The target is the chromosome partitioning protein ParB from Halobacteriovorax sp. JY17, or possibly one domain of it. The site is mostly helical, mixing hydrophobic side chains with many lysines.

Target sequence: MTYHQKNDKIREISLFMLSKAMGNKKEHTHSIGLNGKKYTWVVKTIWELSKDLEPFDFKVSNFSGFNEDCWFGDRFKPTINKVLEHYQKIQNANFDFPIILGEDGRIMDGIHRICKAHLEGKKTIKAVQFIKDPGPDSIEDL

The starting design, a three-helix minibinder of 90 residues: MTEKEQIRALKQQLQATSLELQKIFAEMDEYEEAAAKYGGSKDTDAEIQERASTKRQMREFNRIVAEGKDITSNKEFDKLLDRLAALMNQ

Here is the predicted structure of the unmutated complex.
């Protein structure tokens, strides 16, 4: 095996292992596109910052995102296994924890809880809402 | 560049990859802890198994790279690459 062949094989293995590990990590962020920029929040930080917000009853019928692609995008195909993973997360959703809304009403965390509530015919679920969004953890150009 | 220098550079690239993987898994462990505390989505059995499998593959990757201290010969380095390629197919 030549040096060039060894270098190519290492690059391939490294990219595979990093991609596999990063795929698991990417469910840990919330992002929006606005004015040619991508704003990203780490969901763990959103949880910590939301803990003292006052809960209210959110009407499930106010959620407009059932026809939006919030899970797959271009990186993941909606394979049967990927759909089943989300279904299991819906089944395991815990209504004791409020969903988290941004200042404009977008869902920053809690889509699986909304899905479960919808499937069960619940009219409302607990929510909290930022009066002003926390600063994003990163900003990228699109 | 000499063959020894080339092999050293490739090993350093593998070690850098190993360190980045360790950082990623540490961040995932912090996420799991926070999710339990704040009611984040519970992991599925499949996600738990995939994470555990990836951690095992990373540990084996790290062990193989560490054991490759005598990879100055082409044969030994080729065996290292074959073992790492086998991990990729698991």

Every structure and binding outcome here is computed, and none is measured. Each mutant makes its swaps in the current lead, the best binder so far.

Does G39L/Q57E give this binder better predicted affinity than the starting design has?

Prediction: No, far poorer affinity. G39 in helix 1 grazes target F97 and R113, while Q57 in helix 2 hydrogen-bonds to target K20. The mutant cannot be placed reliably, so contacts cannot show which swap is responsible.

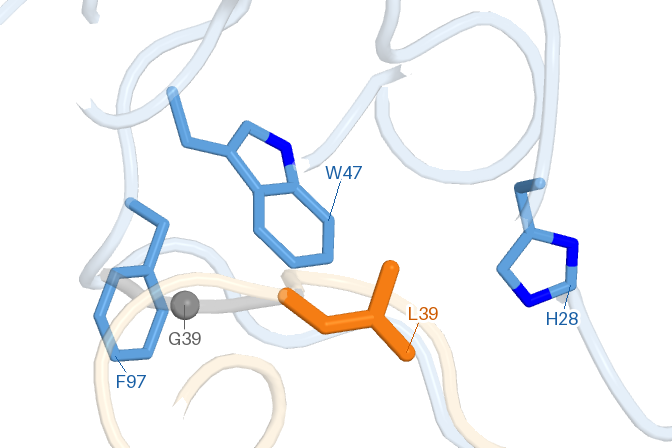
G39L beside target H28, W47 and F97, with the old side chain gray, the new one orange and target residues blue. In every panel, a dashed line is a polar contact in that particular model; some don't hold up in repeat predictions, and the text doesn't count them.

Is the F61V mutant predicted to lose or gain affinity relative to the current lead?

Prediction: It gains affinity and becomes the lead. In helix 2, both phenylalanine and the smaller valine rest against target M17, so local contacts do not explain the gain. New contacts from binder D78 and L81 to target M1 may contribute.

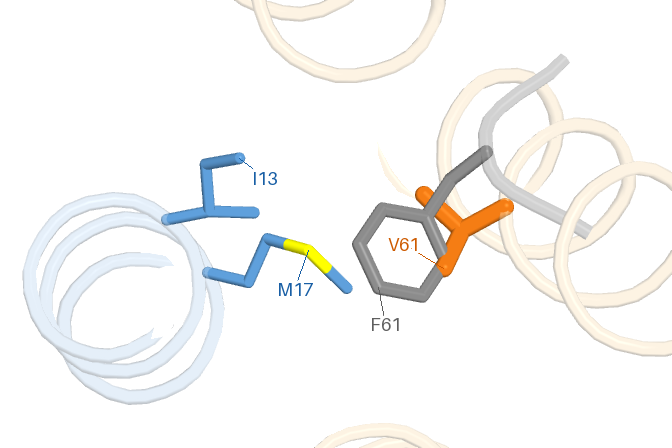
F61V beside target I13 and M17.

Should K42T/S53A be expected to bind more tightly or more loosely than the current lead?

Prediction: More tightly, and both swaps carry forward. Loop residue K42 touches target W47 and forms a salt bridge with D109, but lies near the target's positive R113. Threonine instead meets target K89 and A93, perhaps easing repulsion. Position 53 in helix 2 makes no lasting contact either way, though neither swap is tested alone.

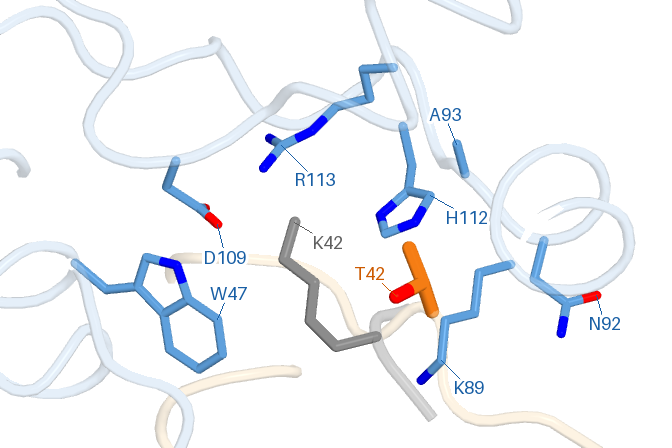
K42T among target W47, K89, A93, D109 and R113.

Does E20D/L87Y improve on the current lead's predicted affinity?

Prediction: No, affinity is poorer. E20 in helix 1 lies against target L18, which the shorter aspartate hardly reaches, and binder T17 also loses that leucine. Position 87 in helix 3 has no consistent partner before or after. Thinner packing is a plausible cause.

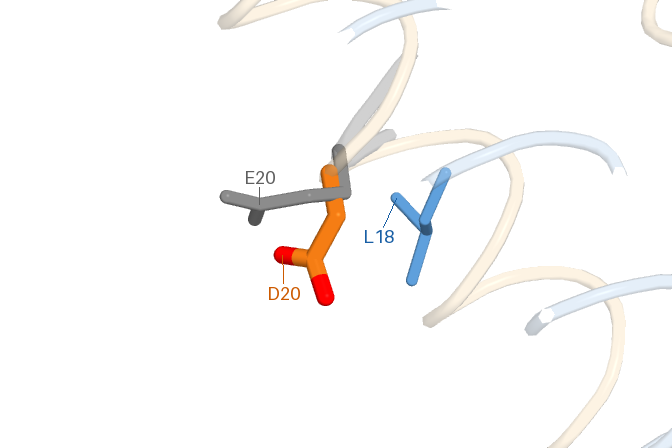
E20D beside target L18.

Does modelled affinity fall or rise with E30A/V61F, relative to the current lead?

Prediction: It rises, and both swaps are kept. Position 30 in helix 1 only brushes target K44 in either form. The restored F61 reaches target I13 as well as M17. Since valine did better when tested alone, the gain may come from E30A or from the changed context.

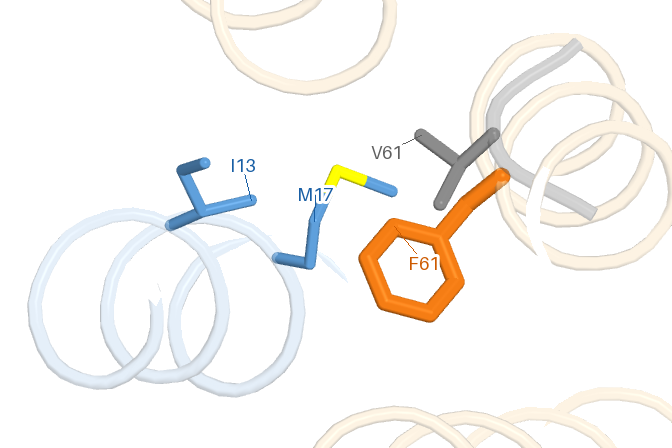
V61F beside target I13 and M17.

Is A36Y/G39M predicted to hold the target more tightly or more loosely than the current lead does?

Prediction: Far more loosely. In helix 1, A36 skims target F97, and G39 skims target W47, F97, D109 and R113. Tyrosine finds no stable partner, and methionine keeps only a faint touch on F97. Both mutants that enlarge G39 fare badly, suggesting limited room, although each includes a second swap.

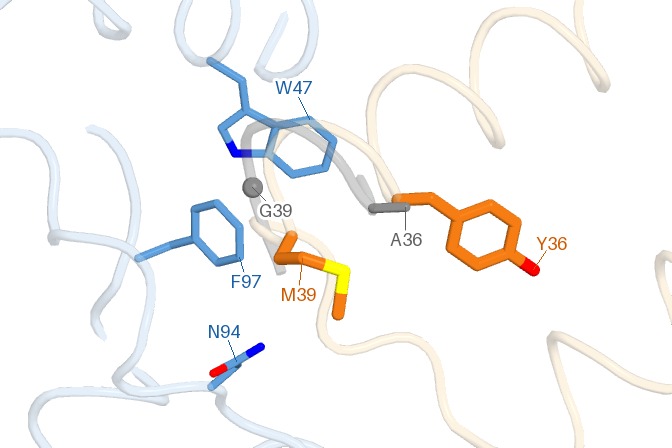
G39M and A36Y near target W47, N94 and F97.

Does Q6E/Y31E give better computed affinity than the current lead has?

Prediction: No, much poorer affinity. Both swaps sit in helix 1. Position 6 retains its contact with target Y3, but Y31's packing against target H28 and W47 dwindles to glancing contacts. Glutamate probably cannot replace the broad ring surface that suits these aromatic neighbours.

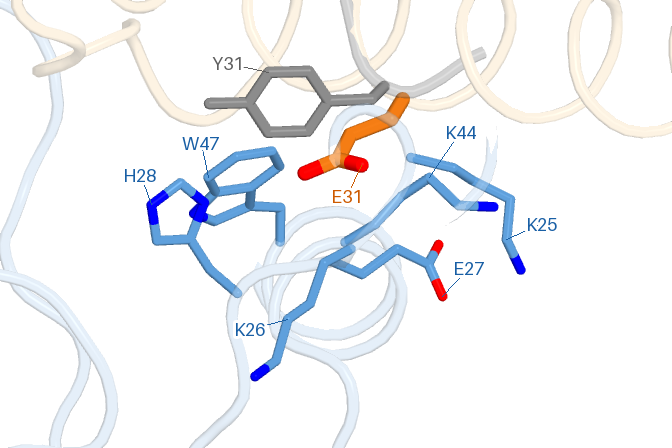
Y31E among target K25, E27, H28, K44 and W47.

Is L21W/A34Y expected to lose or gain affinity against the current lead?

Prediction: It loses a great deal. In helix 1, L21 spans target M17 and L18, whereas tryptophan keeps only M17. Tyrosine preserves A34's contact with target K44 and adds a hydrogen bond to target E48, but binder Y38 loses E48. The added bulk may unseat the helix.

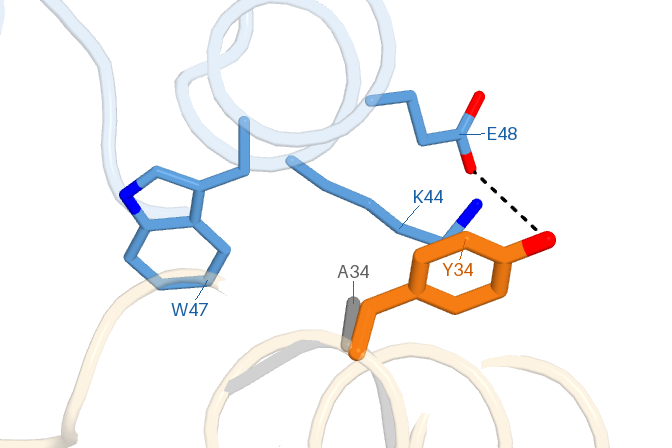
A34Y beside target K44, W47 and E48.

Is predicted binding tighter or looser for A30W/D43Y than for the current lead?

Prediction: Much looser. In helix 1, tryptophan turns A30's faint touch on target K44 into packing against K44 and E48. Loop position 43 keeps its backbone hydrogen bond to target N92 and now meets target H28. Binder Y31 shifts from packing against H28 to bonding with its backbone, so the new rings may disturb an existing fit.

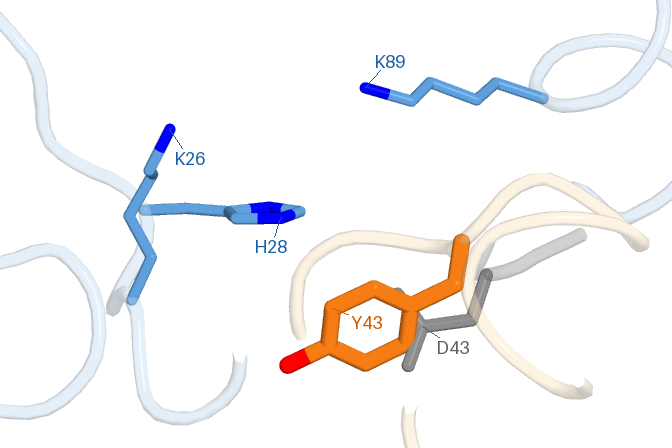
D43Y near target K26, H28 and K89.

Does T44S/R51H raise predicted affinity above that of the current lead?

Prediction: No, it falls sharply. Lacking threonine's methyl group, loop residue 44 trades target K89 for E85 while keeping Q88. In helix 2, histidine hydrogen-bonds to target N24, which R51 only grazes. Farther away, binder L10 and Q13 lose contacts, suggesting a wider shift that either swap could cause.

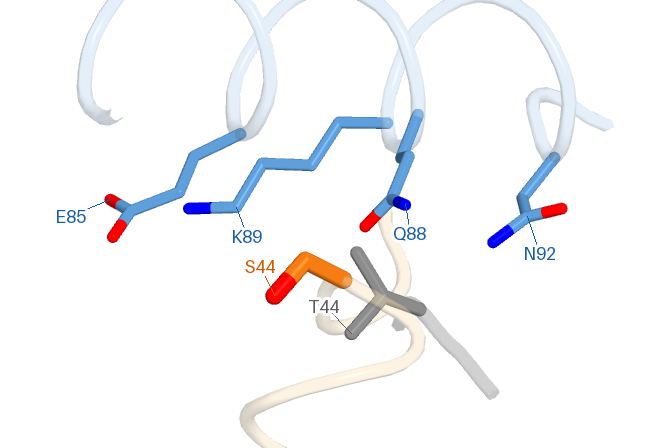
T44S among target E85, Q88, K89 and N92.

Does T42S/F77I lose or gain computed affinity relative to the current lead?

Prediction: Neither, and the lead stands. In the loop, serine retains threonine's contacts with target K89, N92 and A93. In helix 3, isoleucine keeps F77's contact with target K6 but loses I10. New contacts from binder residues 43 to 45 may offset the losses along helix 3.

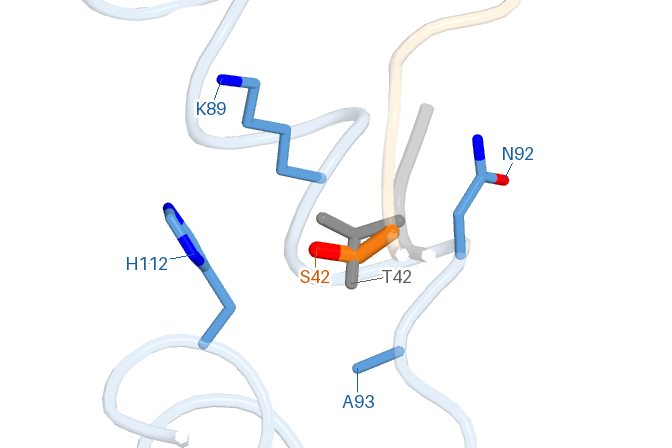
T42S beside target K89, N92, A93 and H112.

Is Y38R expected to bind more tightly or more loosely than the current lead?

Prediction: More loosely. Like tyrosine, arginine at this helix 1 position lies against target W47, E48 and K51. It adds a salt bridge to E48, but repulsion from K51 or loss of the aromatic face probably outweighs it.

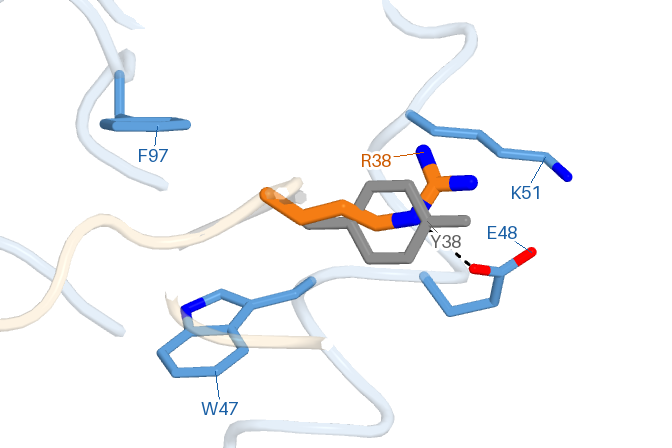
Y38R beside target W47, E48 and K51.

Does L87D give better modelled affinity than the current lead has?

Prediction: No, about equal affinity, so it is not kept. L87 in helix 3 touches target M17 in this lead. Aspartate instead meets target F16 and forms a salt bridge with target K20, apparently an even trade amid shifting helix 1 contacts.

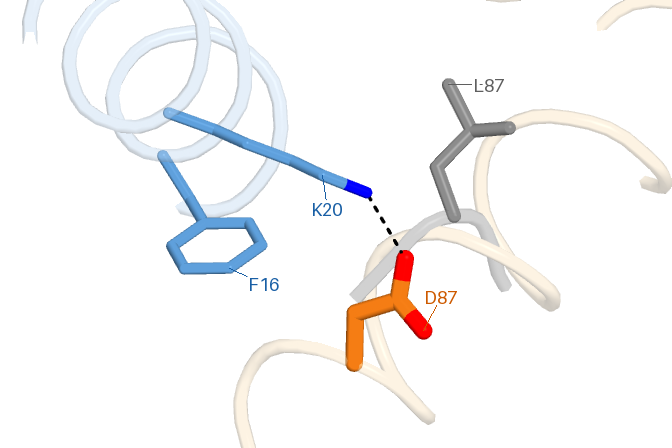
L87D near target F16 and K20, with the old binder overlaid on the new pose.

Is affinity predicted to fall or rise when the current lead takes M28W/M58E?

Prediction: It falls. M28 in helix 1 and M58 in helix 2 both cover target A21. Tryptophan keeps target N24 and K25 but exchanges A21 for K26, while glutamate merely skims target M17. Losing the methionines' flexible, nonpolar packing may be the cost, even though binder F25 picks up A21.

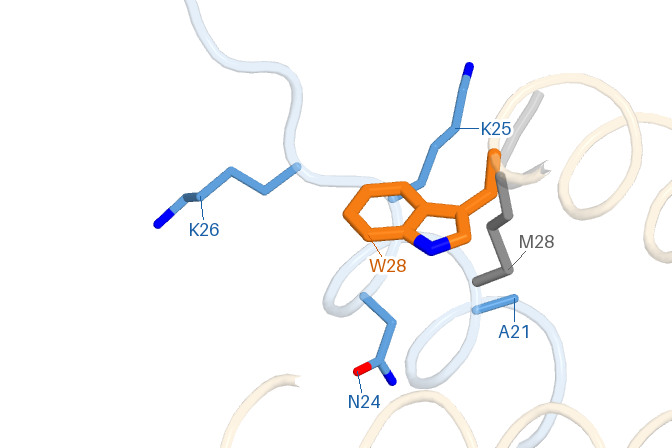
M28W among target A21, N24, K25 and K26.

Is Q57E alone predicted to bind more tightly or more loosely than the current lead?

Prediction: More loosely. Q57 in helix 2 rests against target K20 and hydrogen-bonds to it. Glutamate, despite its complementary charge, holds no lasting contact, and binder L10 loses target Y3, K6 and N7. The neutral amide seems to suit this spot better.

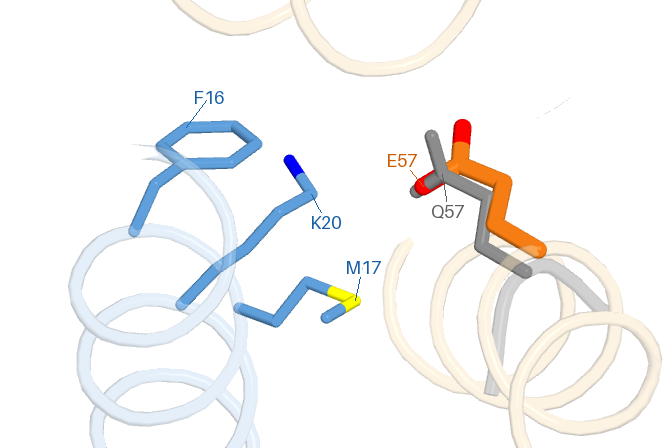
Q57E near target F16, M17 and K20.

Does E50Q/L81F offer better predicted affinity than the current lead?

Prediction: No, about the same, and the lead stays. Position 50 in helix 2 touches target N24 either way. In helix 3, phenylalanine keeps L81's contact with target M1 but exchanges K6 and I10 for K9 and I13, perhaps comparable packing.

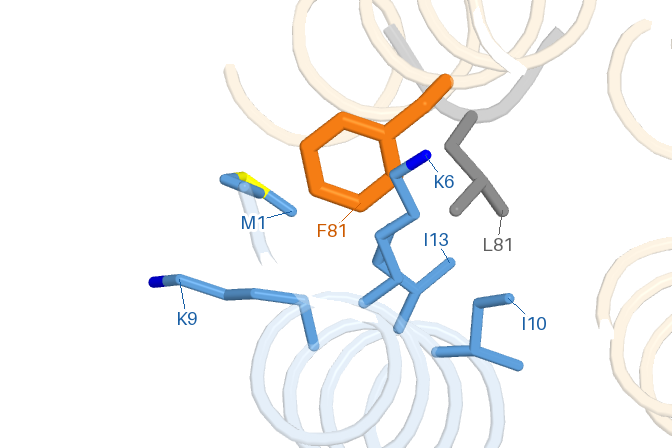
L81F among target M1, K6, K9, I10 and I13.

The best design overall is E30A/K42T/S53A, predicted to bind far better than the start: MTEKEQIRALKQQLQATSLELQKIFAEMDAYEEAAAKYGGSTDTDAEIQERAATKRQMREFNRIVAEGKDITSNKEFDKLLDRLAALMNQ

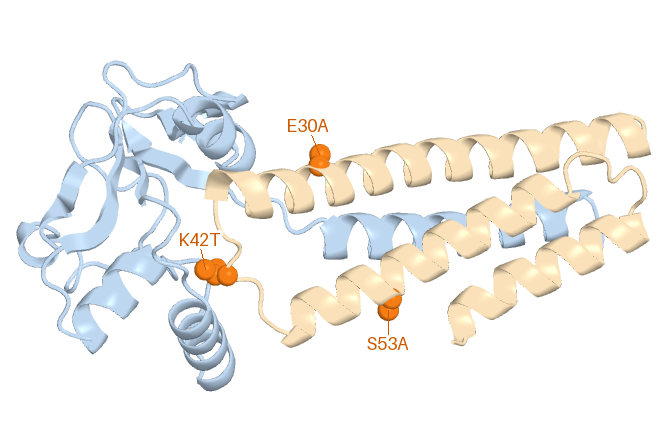
The final complex, with the target pale blue, the binder pale orange and the E30A/K42T/S53A side chains as orange spheres.

The predictions favor a long nonpolar face, with binder L10, L14, L21, I24, M28, M58 and F61 covering target I10, I13, M17, L18 and A21. They also favor aromatic Y31 and Y38 against target W47, neutral Q57 at target K20, and a loop with a small polar residue at 42 and threonine at 44. Binder positions 77, 81 and 87 in helix 3 appear more tolerant.

They disfavor arginine at binder position 38 and glutamate at 57. Less certainly, because the swaps come in pairs, they argue against extra bulk at 21, 28, 30, 34, 36, 39 and 43, acids at 31 and 58, and a shorter side chain at 20.